Biochemist: The target is the sorbose-specific EIIB component of a PTS system from Anaerolineaceae, or possibly one domain of it.

Target sequence: MIQLVRCDDRLIHGQCVVRVISDFGIGHIVVCDDFVAGNAVLKNVFLLAAPSGIKTEILSVEQAAARMDALQSEAANVLILVRSPETALSLYLAAPQLKKELNIGPMSNRPNAKKATMYCSLTKDEAVAVHQLAFLGVRVYFNQVISQKAVEWAEIEQQFK

Starting binder: MEDFDERLIRQLAEIIRELAELLESMPPGSDEARFISDALVYFYEKLVRLIREAEEERRRRRR

In silico complex, binder last:
């Protein structure tokens, strides 16, 4: 069963991933990223770095969408990781049956990024993707871990017009 | 035979070499280069910590 769809620009080696796995009882991680899935070196690196005892897969957006019904019906708790809101948007468009809730974890400071929360900055293109996700009815919220009070997109979206 | 720490250290060093080669093939300043560079930092920090812990354990056993 899909417990969480999370954006983290470092994917499986993000700082809070171990805590997220524990808090949601995750038994299966799906990294959904076209660049990693299409690069054999990166794929091997991410699989070697995967947490012990947790099934881990690297899928393109197309592959994840094709398996979405199976992932939703799976007995294990599934975490879907994407590295950007743009990837999340592509996934929701390709698999509209997916749970309409997106957690945004850490997103690094970068040139042309504006701070959304203490740990998250968004570029203009990323903010456009979040607006589009919200228009599709996806609840977008920001925290690093479940114990942290969530910031809802609606609270901060005016900063990103 | 390598002990567990030596095997893990070797595995991390191999990961770092592969990522560095991949980074060299990316356009400088690209989003891909930044992503790979962040991964390099992560694995390098893990390697340094593991080596330090292994050296501290070795010192404790010699006492």
């Amino acid at each position: 069963m899909i417990q969480l769809v999370r954006c983290d620009d470092r994917l499986i080696h993000g700082q809070c991933v171990v805590r997220v796995i524990s808090d949601f009882g995750i038994g299966h991680i799906v990294v959904c990223d076209d660049f990693v899935a299409g690069n054999a070196v990166l794929k091997n690196v991410f699989l070697l770095a995967a947490p012990s005892g947790i099934k881990t897969e690297i899928l393109s957006v197309e592959q994840a969408a094709a398996r979405m019904d199976a992932l939703q019906s799976e007995a294990a708790n599934v975490l879907i990781l994407v590295r950007s809101p743009e990837t999340a948007l592509s996934l929701y468009l390709a698999a509209p049956q997916l749970k309409k809730e997106l957690n945004i974890g850490p997103m690094s400071n970068r040139p042309n990024a504006k701070k959304a929360t203490m740990y998250c900055s968004l570029t203009k293109d990323e903010a456009v993707a979040v607006h589009q996700l919200a228009f599709l009815g996806v609840r977008v919220y920001f925290n690093q871990v479940i114990s942290q009070k969530a910031v809802e997109w609606a609270e901060i979206e005016q900063q990103f017009k | 035979m390598e002990d567990f720490d030596e095997r893990l250290i070797r595995q991390l060093a191999e990961i770092i070499r592969e990522l560095a080669e991949l980074l060299e093939s990316m356009p400088p300043g690209s989003d891909e280069a930044r992503f790979i560079s962040d991964a390099l930092v992560y694995f390098y920090e893990k390697l340094v910590r593991l080596i330090r812990e292994a050296e501290e354990e070795r010192r404790r056993r010699r006492r």

Structural biologist: All structures and effects here come from a prediction model rather than measurement, and real binding may differ.

Biochemist: What does E18H/A39W/F43K do to the binder?

Structural biologist: In helix 1, Glu18 grazes target Val41 and Val45. In helix 2, Ala39 brushes target His13, and Phe43 rests on Val45 and Ala49. Predicted affinity falls, so the starting design remains the baseline. The model cannot place this candidate reliably. A bulky tryptophan or a charge beside nonpolar residues could be responsible.

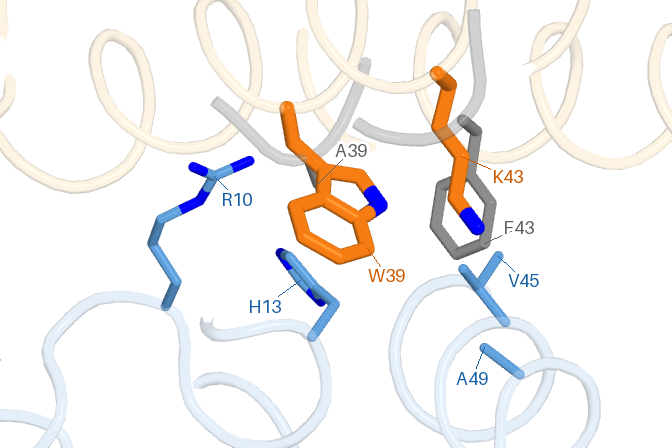
A39W and F43K laid onto the earlier pose near target His13, Val45 and Ala49, with old side chains gray, new ones orange and target residues blue. Throughout, dashed lines are the polar contacts of just the one model drawn; the text follows the consensus of the predictions, so the two can differ.

Biochemist: And D31E/F43T?

Structural biologist: Asp31, in helix 2, just reaches target Arg83, while Phe43 covers Val45 and Ala49. The pair is predicted to stabilize the complex and becomes the baseline. Glu31 finds no steady partner and Thr43 only skims Val45, but binder Gln11 gains target Leu48, and Glu18 and Leu19 gain Val41. Removing the ring may let helix 1 settle differently.

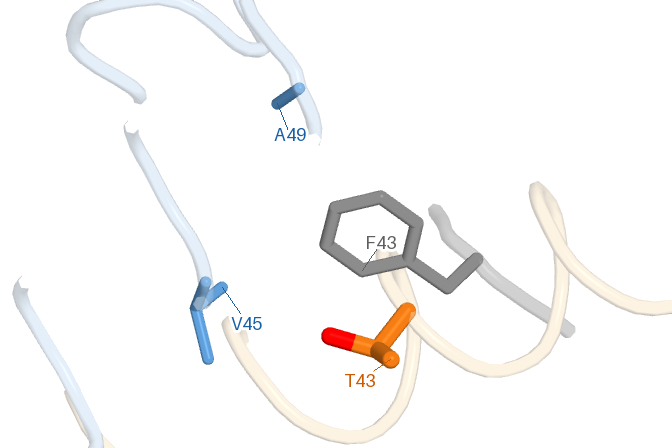
F43T beside target Val45 and Ala49.

Biochemist: What about reversing a charge with E32R?

Structural biologist: Binder Glu32, in helix 2, leans on target Phe35. Predicted affinity rises, and we keep the change. Arg32 holds that contact, despite lying near the similarly charged target Arg83. Binder Glu31 now forms a salt bridge with Arg83, and binder Phe35 and Tyr42 gain target Leu42 and Ala49, respectively. The benefit may therefore come through its neighbors.

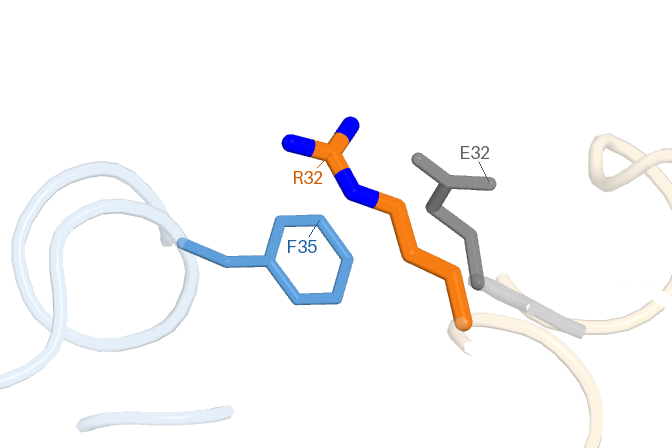
E32R next to target Phe35.

Biochemist: How does Y42D fare?

Structural biologist: Binder Tyr42, in helix 2, lies against target His13 and Ala49. The change is predicted to destabilize the complex, so the baseline stands. Asp42 makes a salt bridge with target Arg10 and a hydrogen bond to His13, but loses Ala49, and binder Phe35 loses target Leu42. Here the new polar bonds apparently fail to repay the lost packing.

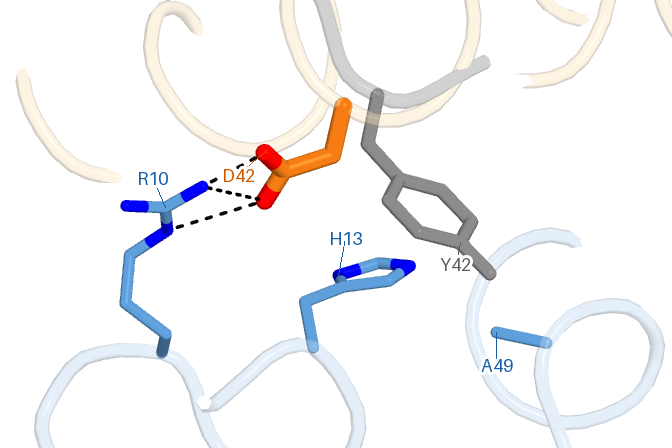
Y42D with target Arg10, His13 and Ala49.

Biochemist: What happens with R34E/F35L/K46E, all in helix 2?

Structural biologist: Arg34 sits against target Arg110 despite their like charges, and Lys46 grazes Leu48. Binder Phe35 nestles among target Leu11, Phe35, Val36, Leu42, Phe46 and Arg83. Predicted affinity drops, and we set the candidate aside. The binder adopts another pose, with Glu34 against target Gln15 and neither Leu35 nor Glu46 steadily engaged. Leucine may underfill the pocket, though the charge reversals could also matter.

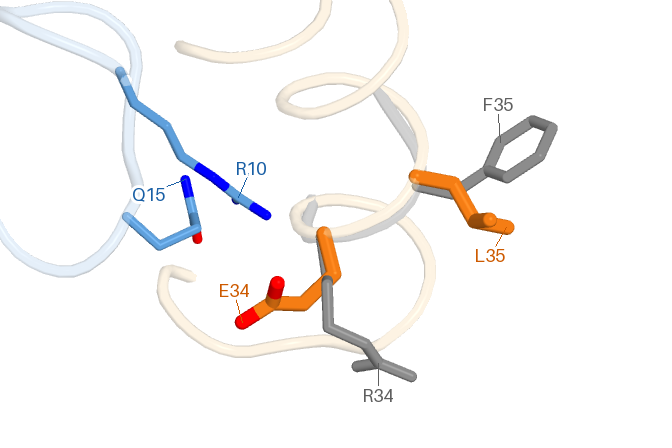
F35L and R34E near target Arg10 and Gln15, with the old binder laid onto the new pose.

Biochemist: And L8H/R63Q?

Structural biologist: Leu8, in helix 1, lightly touches target Leu48, while the terminal Arg63 has no steady partner. These changes are predicted to destabilize the complex and are dropped. His8 still brushes Leu48, Gln63 stays free, and binder Lys46 gains a hydrogen bond to the Leu48 backbone. The contacts don't explain the loss.

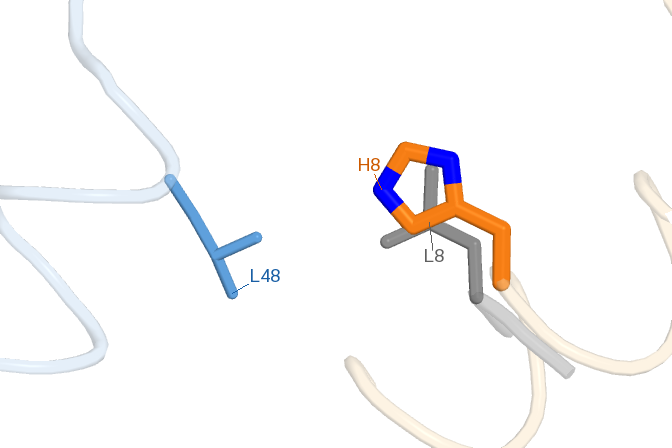
L8H beside target Leu48.

Biochemist: What is the prediction for R34D/Y42F?

Structural biologist: Binder Arg34 adjoins target Arg110, and Tyr42 meets His13 and Ala49. Predicted affinity falls steeply, leaving the baseline in place. No dependable binding mode emerges. An acid near Arg110 looks attractive, but the long arginine's packing may matter more, or the tyrosine hydroxyl may be missed.

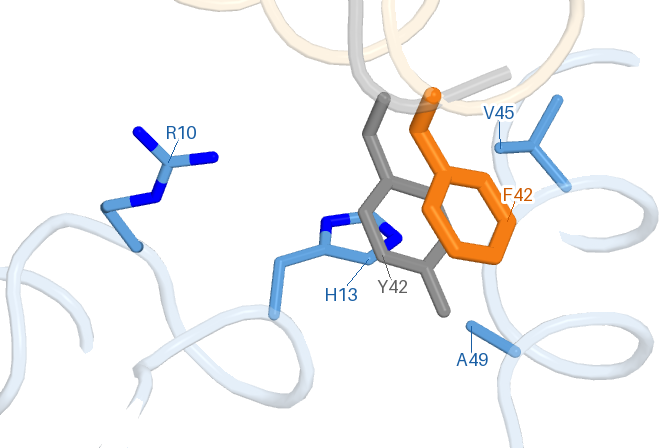
Y42F with target Arg10, His13, Val45 and Ala49.

Biochemist: How about L22M/R34K?

Structural biologist: Leu22, in helix 1, contacts target Leu42, and Arg34 again starts against Arg110. The pair is predicted to destabilize the complex severely, so we discard it. Although both changes are conservative, the binder's position becomes uncertain. Every candidate replacing Arg34 has fared worse, which suggests it matters, but none changes it alone.

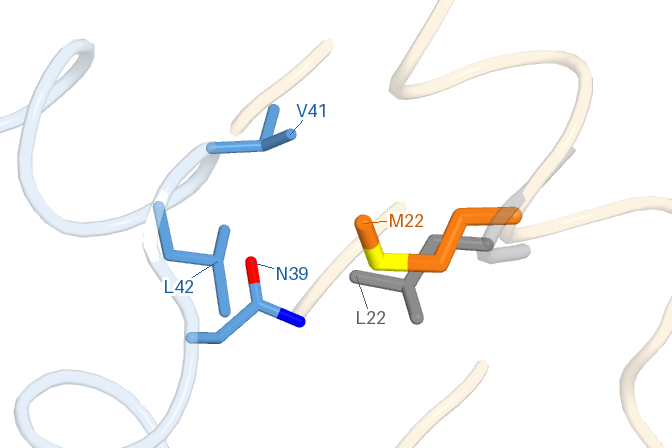
L22M near target Asn39, Val41 and Leu42.

Biochemist: What comes of I15M/F35K?

Structural biologist: Ile15, in helix 1, skims target Val41, Asn44, Val45 and Leu48, and binder Phe35 fills its pocket. There is a large fall in predicted affinity, and the baseline stays. The model finds no convincing placement. Lysine is the likelier cause, since it would bring a positive charge into a greasy pocket bordered by target Arg83.

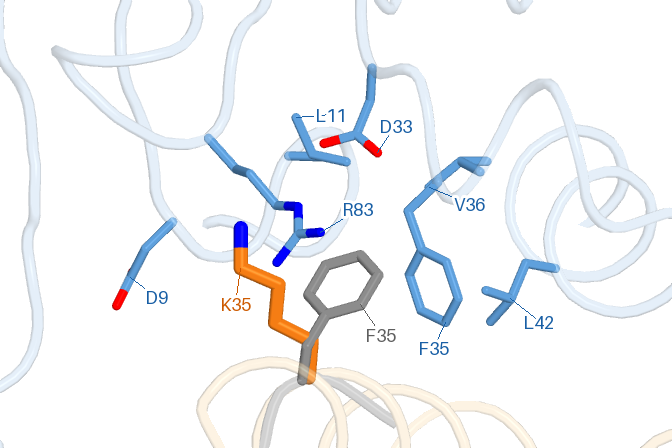
F35K laid onto the earlier pose among target Leu11, Phe35, Val36, Leu42 and Arg83.

Biochemist: And I15G/M26Y?

Structural biologist: Ile15 makes those same light contacts, and Met26, in the loop between the helices, rests on target Phe35. This candidate is predicted to stabilize the complex and takes over as baseline. Tyr26 meets Phe35, while Gly15 only grazes Val45. Binder Leu12 gains target Leu48, Asp38 forms a salt bridge with Arg10, and Lys46 hydrogen-bonds to the Leu48 backbone. Aromatic packing, extra room beside helix 1, or both could account for it.

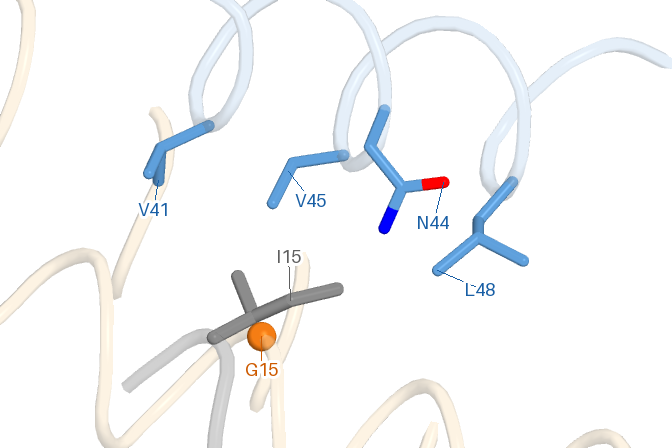
I15G facing target Val41, Asn44, Val45 and Leu48.

Biochemist: What does E31M/I36L do?

Structural biologist: Binder Glu31 pairs with target Arg83, and Ile36, in helix 2, touches target Phe35. Predicted affinity falls, so neither change is kept. Leu36 adds target Leu42, but Met31 has no steady partner, and binder Leu19 and Leu22 lose Val41 and Leu42, respectively. The missing salt bridge and looser helix 1 probably outweigh the added packing.

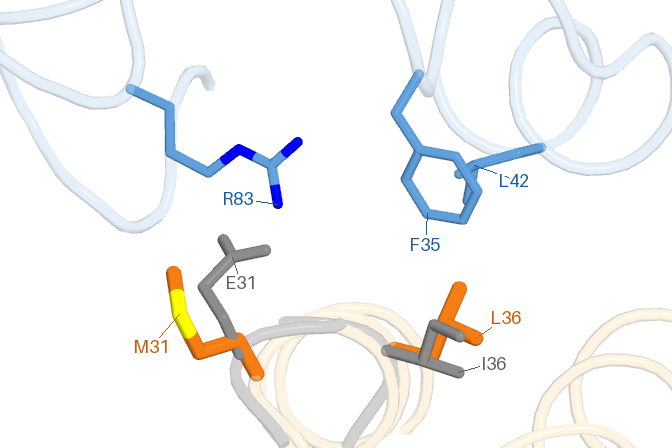
I36L and E31M with target Phe35, Leu42 and Arg83.

Biochemist: Does E45T make a difference?

Structural biologist: Binder Glu45, in helix 2, has no lasting contact with the target. Predicted affinity is essentially unchanged, and the baseline stays. Thr45 is equally unengaged, which probably explains the indifference.

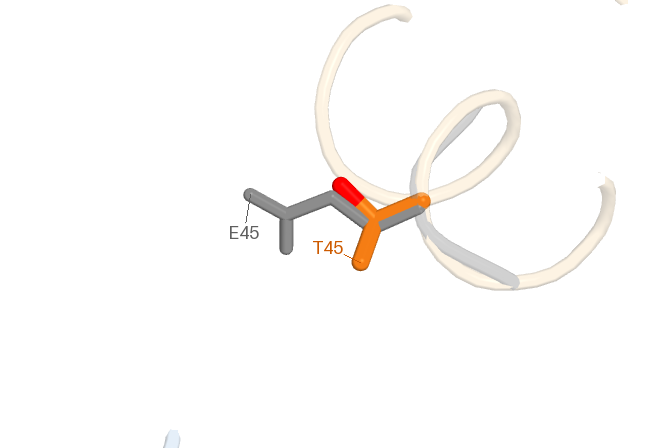
E45T, with no target residue close enough to draw.

Biochemist: What about adding a hydroxyl with F35Y?

Structural biologist: Binder Phe35 sits in the pocket lined by target Leu11, Phe35, Val36, Leu42, Phe46 and Arg83. This single change is predicted to destabilize the complex greatly and is rejected. Tyr35 retains only Phe35 and Arg83, and the salt bridges from binder Glu31 and Asp38 disappear. The pocket seems to have neither room nor a partner for the hydroxyl, which would displace the ring.

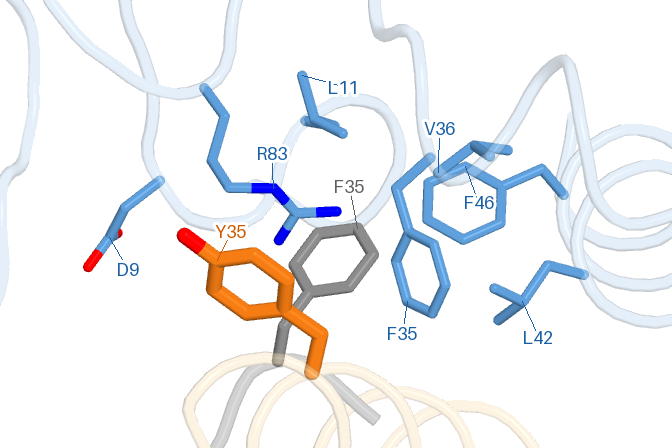
F35Y among target Leu11, Phe35, Val36, Leu42, Phe46 and Arg83.

Biochemist: How does L8E/E18D/R32E compare?

Structural biologist: Binder Leu8 brushes target Leu48, Glu18 lies against Val41, and Arg32 against Phe35. Predicted affinity holds about level, so we keep the baseline. Each replacement preserves its contact. Both salt bridges go, but binder Leu22 gains target Asn39 and Val41, and Tyr42 trades Ala49 for Arg10. Gains may offset losses, and Arg32 appears dispensable in this combination.

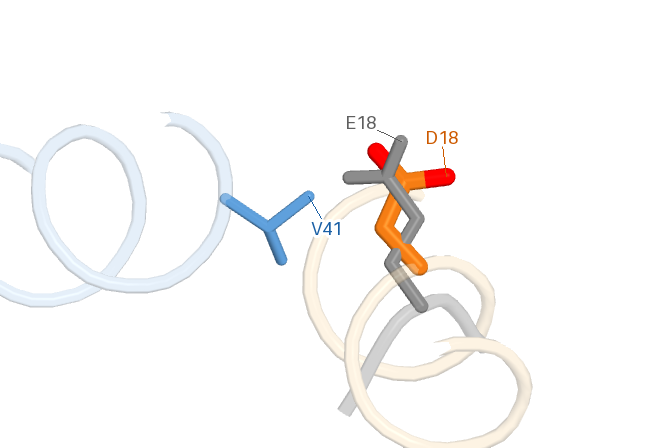
E18D beside target Val41.

Biochemist: And D5L/D38S?

Structural biologist: Asp5, near the binder's start, has no steady partner, while Asp38, in helix 2, pairs with target Arg10. The complex is predicted to be about as stable as before, and the baseline is retained. Leu5 stays free and Ser38 merely grazes Arg10. That salt bridge seems expendable, perhaps offset by new packing from binder Leu22, Thr43 and Lys46.

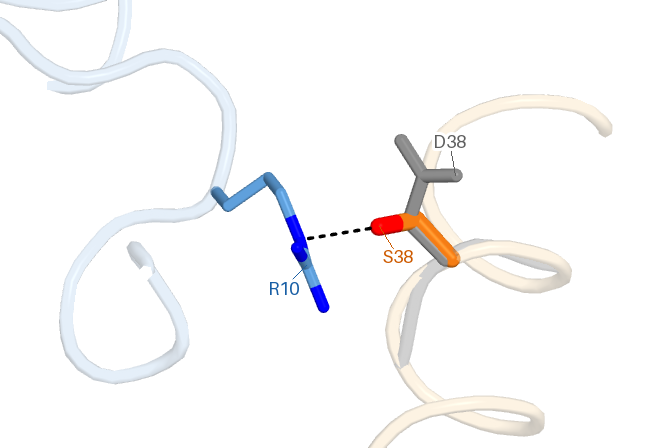
D38S next to target Arg10.

Biochemist: What follows from L22Q/F35A?

Structural biologist: Binder Leu22 touches target Leu42, and binder Phe35 occupies the pocket. Predicted affinity plunges, so the candidate is dropped. Gln22 hydrogen-bonds to target Asn39, but Ala35 reaches only target Phe35, and both salt bridges vanish. An emptied pocket is the likely main cause, although Leu22's packing is lost too.

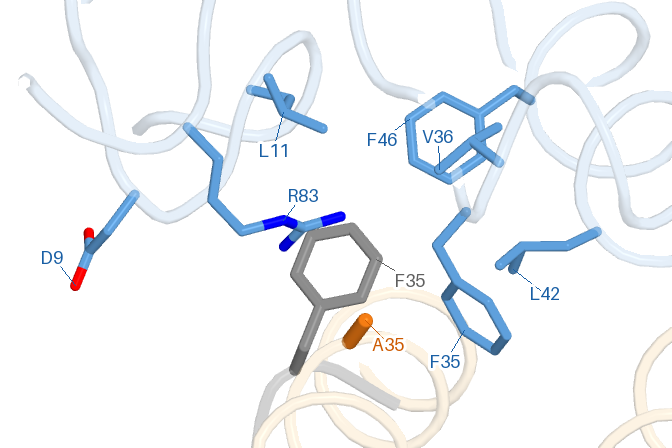
F35A among target Leu11, Phe35, Val36, Leu42, Phe46 and Arg83.

Biochemist: What about a larger ring, with Y26W?

Structural biologist: Tyr26, in the binder's loop, lies on target Phe35. Predicted affinity hardly moves, and tyrosine stays. Trp26 makes the same contact, so the extra ring surface apparently finds nothing more to cover.

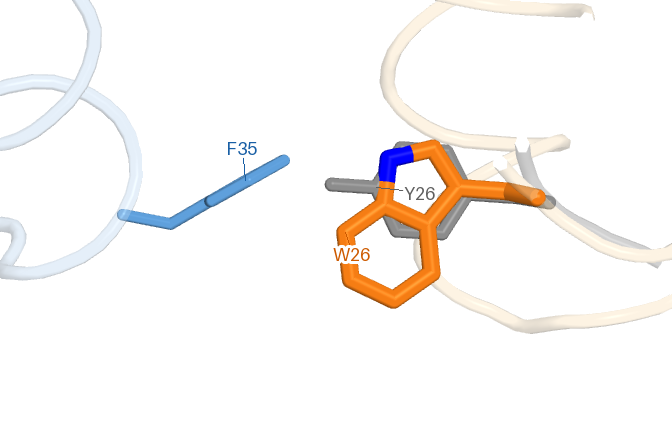
Y26W against target Phe35.

Biochemist: How does I36V/A39T/K46E turn out?

Structural biologist: Binder Ile36 touches target Phe35, Ala39 skims His13 and Phe46, and Lys46 hydrogen-bonds to the Leu48 backbone. Together the changes are predicted to stabilize the complex, giving a new baseline. Val36 keeps Phe35, and Thr39 fits against target Leu42 and Phe46. Binder Leu22 gains Asn39 and Val41, while Glu46 disengages and Asp38 loses its salt bridge. Threonine may fill a gap that alanine leaves, though no candidate tests it alone.

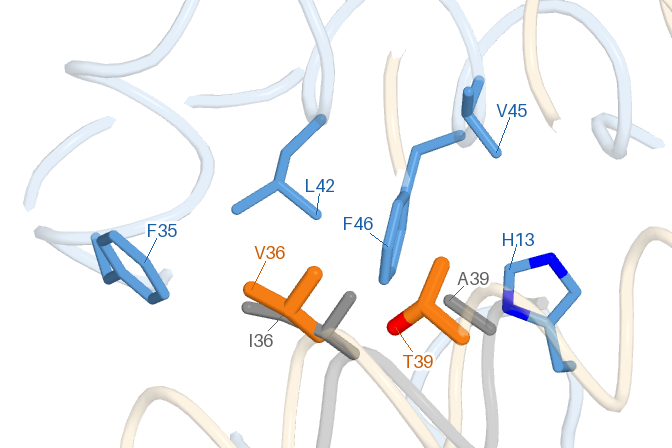
A39T and I36V with target His13, Phe35, Leu42, Val45 and Phe46.

Biochemist: And E18D/Y42D?

Structural biologist: Binder Glu18 rests on target Val41, and Tyr42 on Arg10 and His13. Predicted affinity stays about the same, as does the baseline. Asp18 keeps Val41, and Asp42 touches His13 and forms a salt bridge with Arg10. Binder Leu8 gains Leu48, while Arg34 loses a hydrogen bond to the target Asn109 backbone. Y42D may cost less than before because this baseline's tyrosine has already left Ala49, though E18D clouds the comparison.

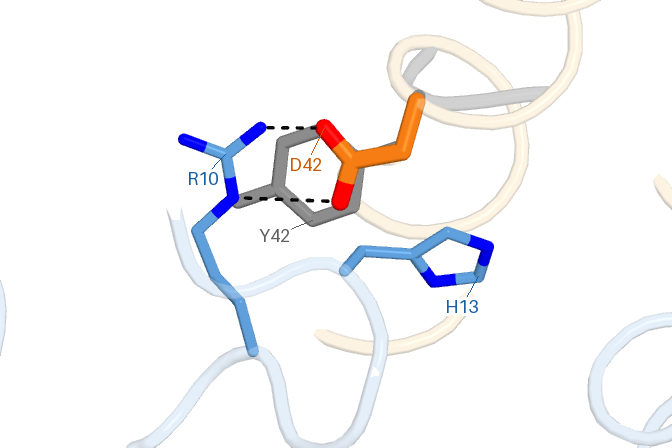
Y42D with target Arg10 and His13.

Biochemist: Which design is best overall?

Structural biologist: The current baseline, carrying I15G/M26Y/D31E/E32R/I36V/A39T/F43T/K46E. Its predicted affinity is far above the starting design's, and its interface is modelled with confidence.

Final binder: MEDFDERLIRQLAEGIRELAELLESYPPGSERARFVSDTLVYTYEELVRLIREAEEERRRRRR

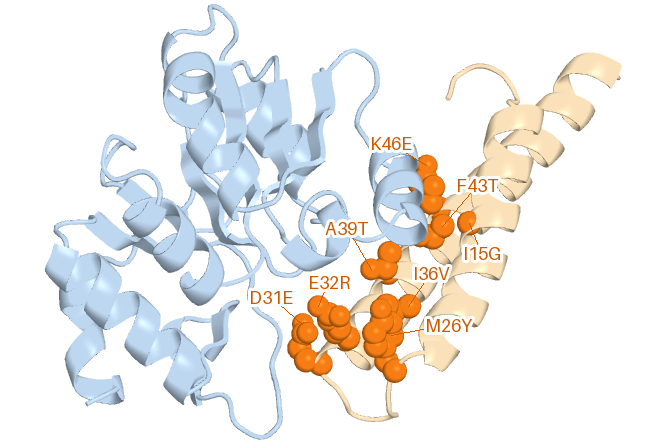
The final complex, with the target pale blue, the binder pale orange and side chains that differ from the start as orange spheres.

Biochemist: So what does this target want from a binder?

Structural biologist: Above all, the predictions favor phenylalanine at binder position 35, in the largely hydrophobic pocket of target Leu11, Phe35, Val36, Leu42, Phe46 and Arg83. Around it, they favor tyrosine or tryptophan at 26 and a nonpolar residue such as valine at 36, both against target Phe35. Arg32 joins them, although its charge is not always needed. Threonines at 39 and 43 suit the surface of target Leu42, Phe46 and Val45, and glycine fits at 15, though each arrives with other changes. Binder Leu12, Leu19 and Leu22 cover the target helix bearing Val41, Leu42, Val45 and Leu48.

At the polar edge, the predictions favor Glu31 near target Arg83 and, tentatively, Arg34 against Asn109 and Arg110. Position 42 takes tyrosine beside target Arg10 and His13, with aspartate tolerated only in some settings. They argue against shrinking binder Phe35, adding a hydroxyl or charge there, or giving up snug packing simply to gain a salt bridge.